# Substitutions in a minibinder against the VPS9 domain of Ras and Rab interactor 3

An aspartate stands out on the VPS9 domain of mouse Ras and Rab interactor 3, placing a negative charge beside a nonpolar patch of leucine and proline. An 80-residue minibinder lays its first helix across this patch, while its second helix reaches toward a target loop. All structures and outcomes described here are computed, and none rests on a binding measurement.

Target sequence: HSRDGSLQQLKENQLVVLATTTTDLGVTTSVPEVAVMEKILQKLTSMHKAYSPGKKISILLKTCKLIYDSMALGNPGKPYGADDFLPVLMYVLARSNLTEMLLNVEYMMELMDPALQLGEGSYYLTTTYGALEHIKNYDKITVT

Starting binder: SEAAQFITTLYILVVVVKVLIRRYIKYVRENQPTRREINPFYGDIRFVLDRDPDMAEAILENEEVQELFRELDEALRAKQ

Predicted starting complex, target first:
Amino acid sequence: HSRDGSLQQLKENQLVVLATTTTDLGVTTSVPEVAVMEKILQKLTSMHKAYSPGKKISILLKTCKLIYDSMALGNPGKPYGADDFLPVLMYVLARSNLTEMLLNVEYMMELMDPALQLGEGSYYLTTTYGALEHIKNYDKITVT
Amino acid sequence: SEAAQFITTLYILVVVVKVLIRRYIKYVRENQPTRREINPFYGDIRFVLDRDPDMAEAILENEEVQELFRELDEALRAKQ
């Protein structure tokens, strides 16, 4: 009755998301190539190991920028917004260590003070949490 | 597909808006902030909602989002 049920659901639905095509996830751009994906996953590992929430948020921002740049490079000349980015973020997260991701994201969110200005870090932190929730509940969301 | 893109984005942004509102409710209840202190945080919700009118409409029609906005309004009025 602790977090174990939530983590189990996340891990089970991770497999469902991994089996889902990029089209069905909502990706309309491109996903990172293998070499870029490895770099992204290394940055996430560094984020998990960092001592402070501020450092973790900084690394998360750089990771999201790398994802965004990879997406844009594969589709030059097109403007991209959140609608283009969030499905790619979900694709990337599904290929990461979701146990570490959820623990670290929840940690950062617990320490994020609403009185502090919501900069880019806060946006990317909450959207990462949203993507994890989407993965966790993926079997309950009808996607054809 | 563009339908799947909309559904994925909508789900994630609904979660984001719910998280932001819950955090504001908690902050209001614990700190009893003045209106001046809380007003900048509405900017984050407006930032999410101002990107796409169709997306904003769908987010605001979400029943859980509506309930959370009502709860926030109640917390601000009570100011305990």

The aspartate is target D83, and the patch includes L86 and P87. Each candidate is made from, and compared with, the best design so far, and its substitutions carry forward only where stated.

1. D44->I replaces an aspartate in binder helix 2 that rests against target L118. Predicted binding is unchanged. The isoleucine meets target Q117 instead, so it probably just trades one modest loop contact for another.

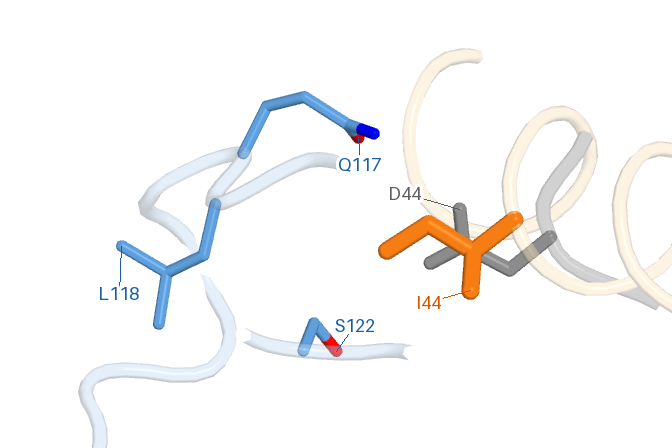
D44->I is shown with the old side chain in gray, the new one in orange, and target Q117, L118 and S122 in blue. In every panel, a dashed line is a polar contact in that particular model; only those that persist from model to model count as bonds in the text.

2. S1->L alters the binder's first residue, whose backbone hydrogen bonds to the backbone of target T23. This leaves predicted binding about the same. Leucine lies against T23 without that bond, and a chain end may be too mobile for either interaction to matter much.

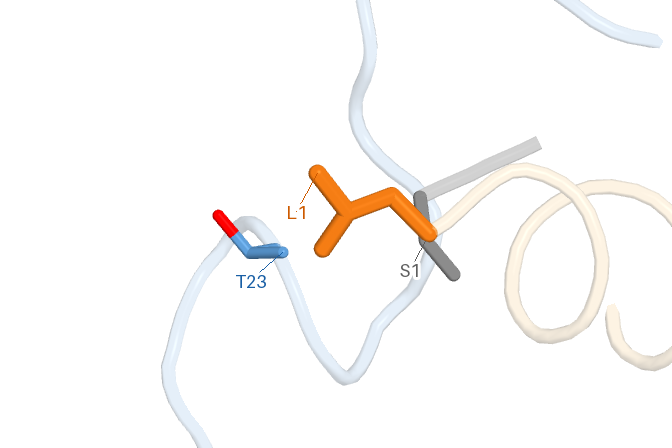
S1->L is shown beside target T23.

3. T8->H acts on a threonine in binder helix 1 that hydrogen bonds to the target's L25 backbone and touches P87 and H134. Predicted binding holds steady. Histidine hydrogen bonds to target H134, Y138 and the D24 backbone, and reaches L25 and V143. Polar groups must shed water to pair up, which may cancel the benefit of these bonds.

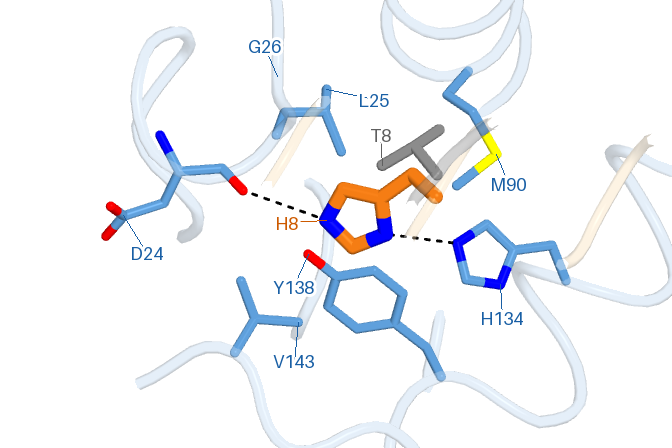
T8->H appears among target D24, L25, H134, Y138 and V143.

4. Y11->L removes a tyrosine in binder helix 1 that lies against target E133, H134 and I141 and hydrogen bonds to N137. There is no appreciable change in predicted binding. Leucine keeps only the H134 contact, suggesting that the ring and its hydroxyl are dispensable.

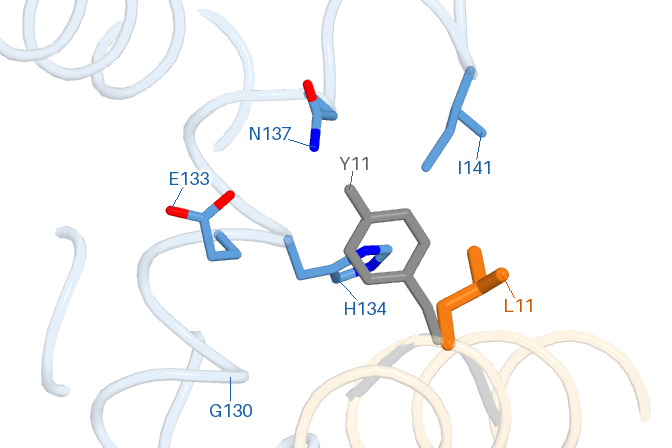
Y11->L is drawn with target E133, H134, N137 and I141.

5. Y11->L returns together with I12->H and R51->V. Binder Y11 has the contacts just described, I12 nestles among target L86, G130, A131 and H134, and binder R51 grazes target G81 and A82. Predicted binding is greatly reduced, and the model finds no reliable placement for the binder. Since Y11->L is tolerated alone, suspicion falls on the other substitutions. A polar histidine plausibly fits badly in the largely nonpolar seat of I12, though its effect is not isolated.

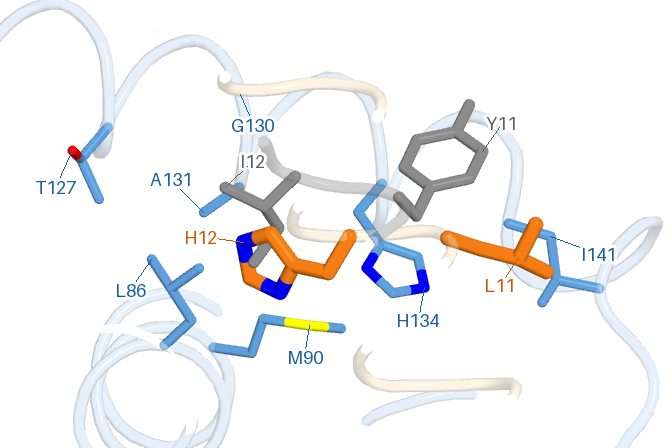
I12->H and Y11->L are shown near target L86, M90, G130, A131, H134 and I141.

6. I12->F, V16->A and R51->L revisit binder positions 12 and 51 and also alter a helix 1 valine that sits on target T126 and T127. The result is a large reduction in predicted binding. The modelled complex is too uncertain to supply new contacts. Phenylalanine may crowd the target helix while alanine leaves a gap, but the loss of the arginine could also contribute.

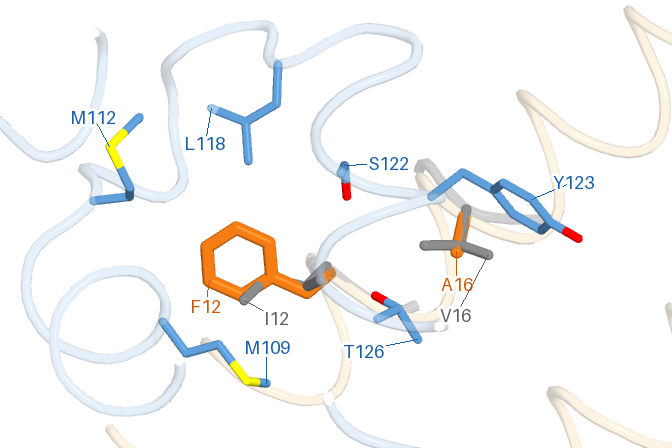
I12->F and V16->A are shown with the old binder overlaid on the new pose, near target M109, M112, Y123 and T126.

7. F41->E puts an acid in place of a phenylalanine in binder helix 2 that leans on target P114 and A115. Predicted binding is essentially unchanged. Glutamate finds no lasting partner, and binder R23 loses its hydrogen bonds to the target backbone at M109 and M112. In this design, neither the ring nor those bonds seem essential.

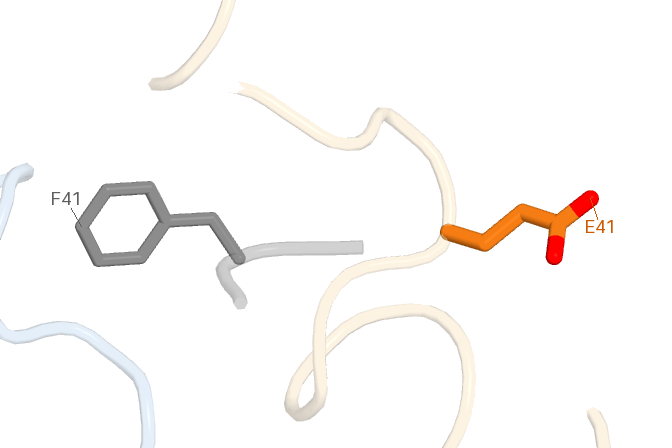
F41->E is shown with the old binder overlaid on the new pose and no target residue near enough to draw.

8. S1->H again replaces the binder's terminal serine, with its backbone hydrogen bond to target T23. Predicted binding stays level. Histidine rests on T23 much as leucine does, supporting the idea that side-chain identity matters little here.

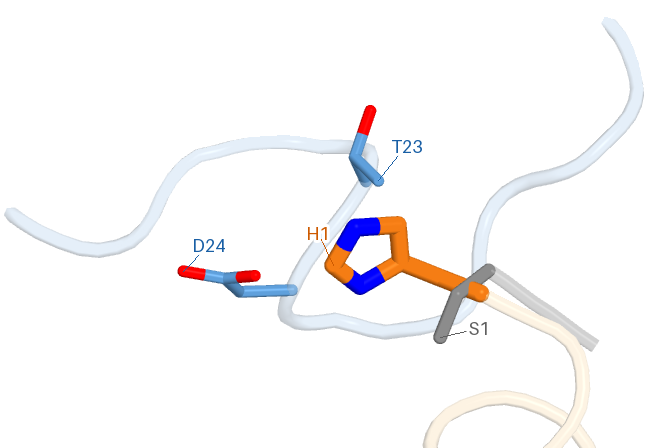
S1->H appears beside target T23 and D24.

9. V16->L lengthens the binder side chain that sits on target T126 and T127. Predicted binding is sharply reduced, with no dependable arrangement of the two proteins. The helices probably approach too closely here to admit leucine's extra reach. Alanine at this position also belongs to a much poorer candidate, which is consistent with a need for valine's size and shape without proving it.

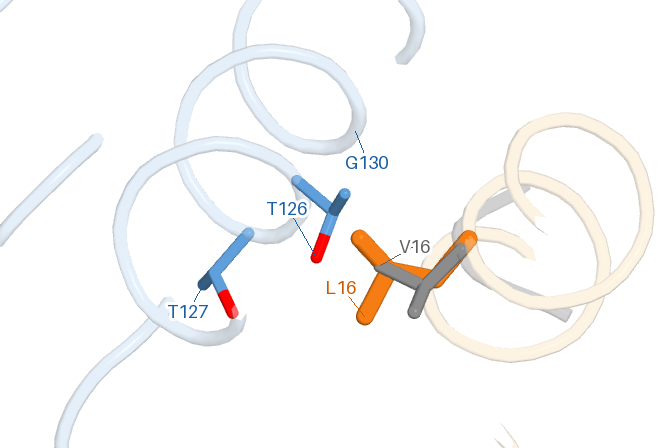
V16->L is drawn with target T126, T127 and G130.

10. P40->V replaces a proline in binder helix 2 that has no persistent contact with the target. Predicted binding is greatly improved, and this becomes the best design so far. Valine itself only brushes target P114, A115 and Q117, but binder Y24, E37 and I12 gain contacts with target P114, A115 and M90, respectively. Proline lacks the backbone NH used in helical hydrogen bonds, so replacing it may let helix 2 settle better beside the target loop.

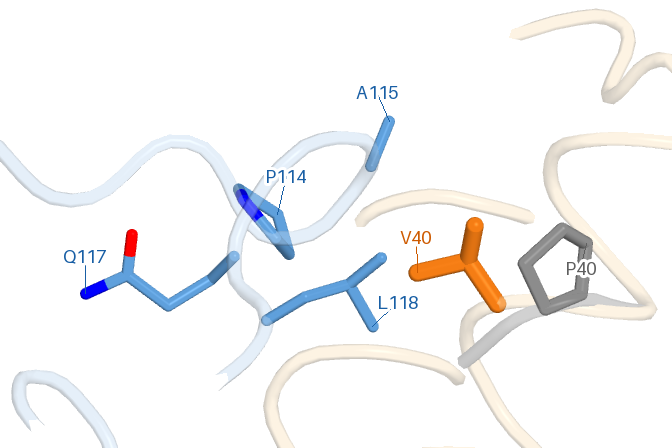
P40->V is shown by target P114, A115, Q117 and L118.

11. F41->V shrinks the neighboring binder phenylalanine, which now only skims target P114 and A115. A steep reduction in predicted binding follows. The binder adopts a different pose, with its V41 against target I141 and V143. Because glutamate is tolerated here in the P40 background, the effect may depend on context, and the ring's faint contacts do not explain it.

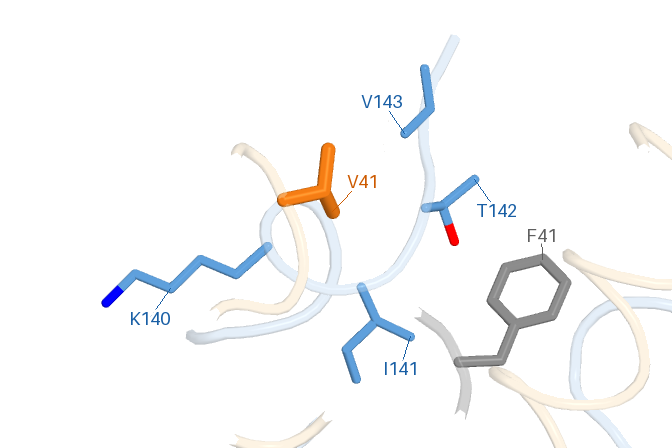
F41->V is shown with the old binder overlaid on the new pose, beside target K140, I141, T142 and V143.

12. I12->K, V40->I and F41->T come together. Binder I12 is surrounded by target L86, M90, G130, A131 and H134, while binder V40 and F41 lightly touch the loop around target A115. Predicted binding is heavily reduced, and no trustworthy pose emerges. Burying lysine's charge is a likely cause, although the previous candidate shows that position 41 can matter too.

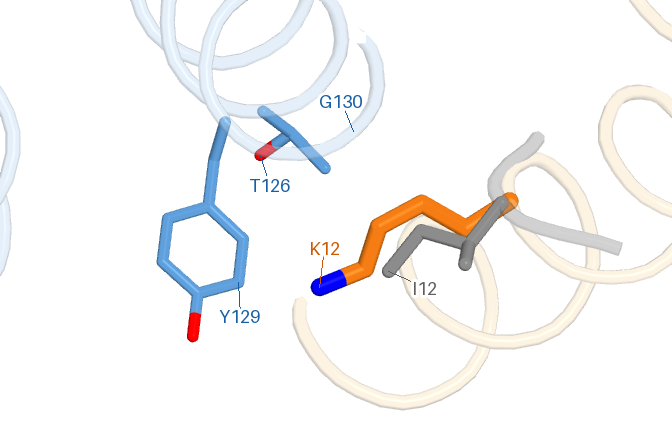
I12->K is shown with the old binder overlaid on the new pose, near target T126, Y129 and G130.

13. T9->V exchanges a hydroxyl for a methyl group where binder helix 1 meets target D83. Predicted binding is about the same. Valine keeps that contact and extends to target L86 and P87, while binder R23 loses its hold on target M112. These small shifts may offset each other.

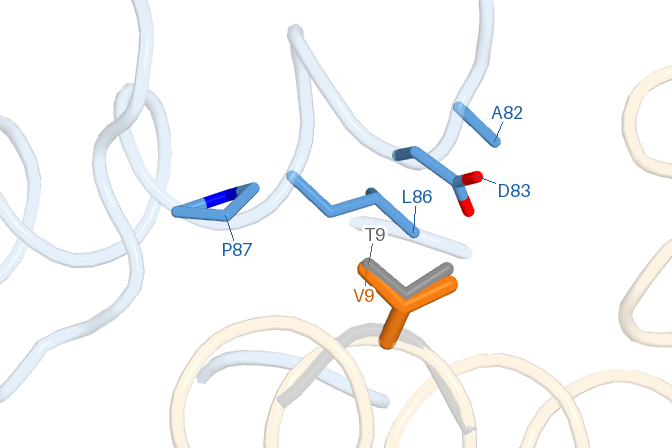
T9->V appears with target A82, D83, L86 and P87.

14. E37->S shortens a glutamate in binder helix 2 that rests on target A115. No real difference appears in predicted binding. Serine scarcely reaches A115, and since alanine offers no charged partner, the glutamate probably contributes little.

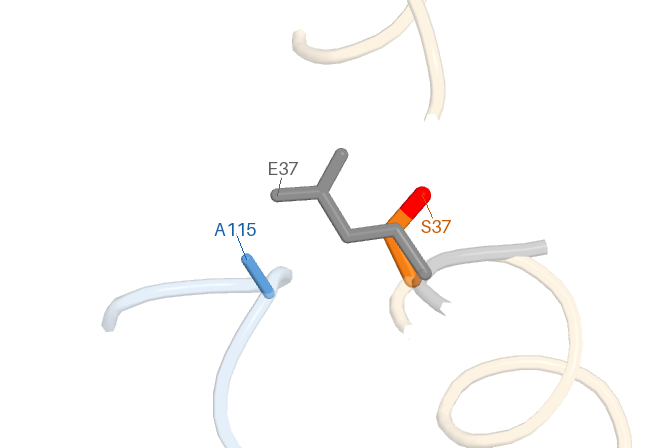
E37->S is drawn beside target A115.

15. D52->H replaces a binder loop aspartate lying close to the like charge of target D83. Predicted binding is improved, and H52 joins V40 in the best design so far. Histidine hydrogen bonds to target D83 and Y123 and fits against A82, L86 and Y123. Next door, binder R51 gains a hydrogen bond to target Y124. The benefit likely combines relief of repulsion with a ring able both to pack and to bond.

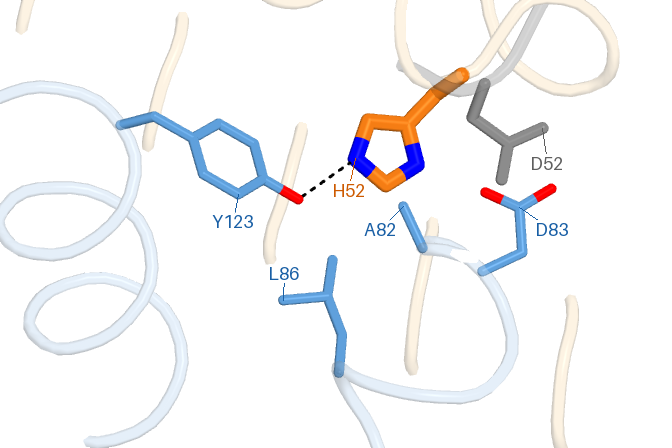
D52->H is shown among target A82, D83, L86 and Y123.

16. F47->L removes a ring in binder helix 2 that lies against target Y123. Predicted binding remains unchanged. Leucine makes only glancing contact with target L118, and binder R51 loses its bond to target Y124, so both that bond and the aromatic pairing appear optional.

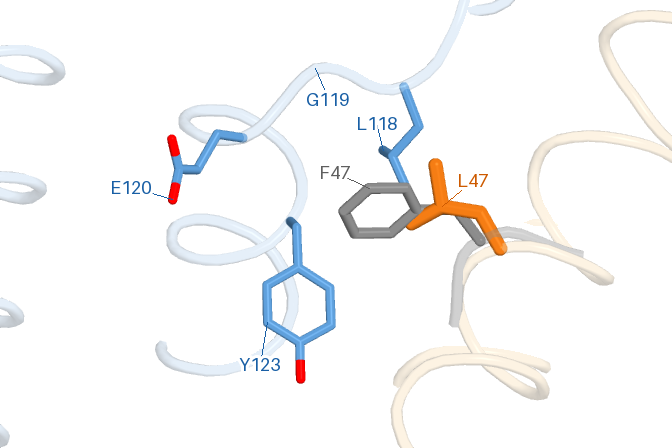
F47->L appears near target L118, G119, E120 and Y123.

17. T9->V, L20->Q and E37->S are combined. Binder T9 now touches target D83 and hydrogen bonds to its backbone, binder L20 in helix 1 grazes target M112 and T126, and binder E37 rests on target A115. Predicted binding is slightly improved, and all three substitutions are kept. V9 contacts target D83, L86 and P87, Q20 skims target S122 and T126, and S37 lies against target A115. Broader nonpolar packing by valine may help, but no substitution can take the credit: T9->V and E37->S are each neutral before H52 is present, and L20->Q is never tried alone.

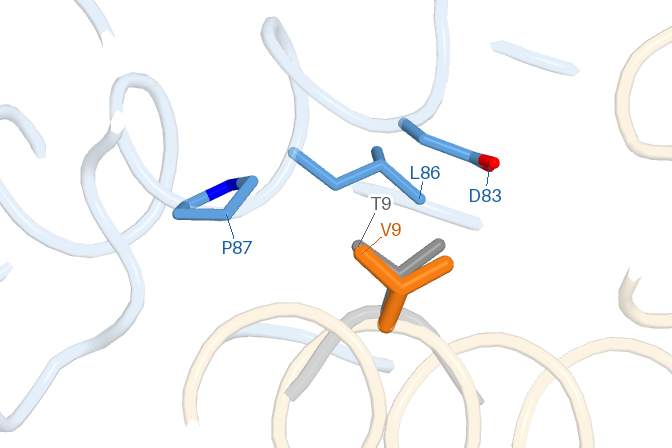
T9->V is drawn with target D83, L86 and P87.

Candidate 17 is the best design overall. It carries T9->V, L20->Q, E37->S, P40->V and D52->H, and its predicted binding is greatly improved over the start, with a confidently modelled interface.

Final binder: SEAAQFITVLYILVVVVKVQIRRYIKYVRENQPTRRSINVFYGDIRFVLDRHPDMAEAILENEEVQELFRELDEALRAKQ

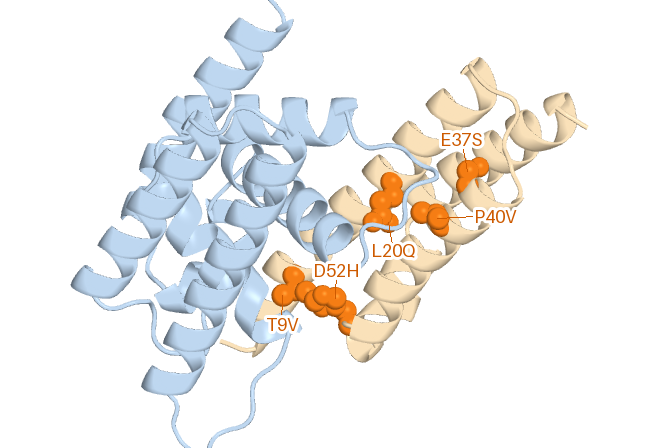
The final complex shows the target in pale blue and the binder in pale orange, with side chains that differ from the start as orange spheres.

The predictions favor a binder whose first helix fits closely against the target, with isoleucine at position 12 among target L86, G130 and A131, and compact valine at 16 over target T126 and T127. Near target D83, they prefer histidine to aspartate at binder position 52 and accept threonine or valine at 9. In helix 2, they strongly favor valine over proline at 40, beside the target loop around A115.

They argue against leucine at binder position 16 and against valine at 41 once V40 is present. Polar, charged or bulky residues at 12 also look risky, though that evidence comes only from combined substitutions. Binder positions 1, 8, 11, 37, 44 and 47 tolerate the replacements tried, and extra contacts alone are no guarantee of improved predicted binding.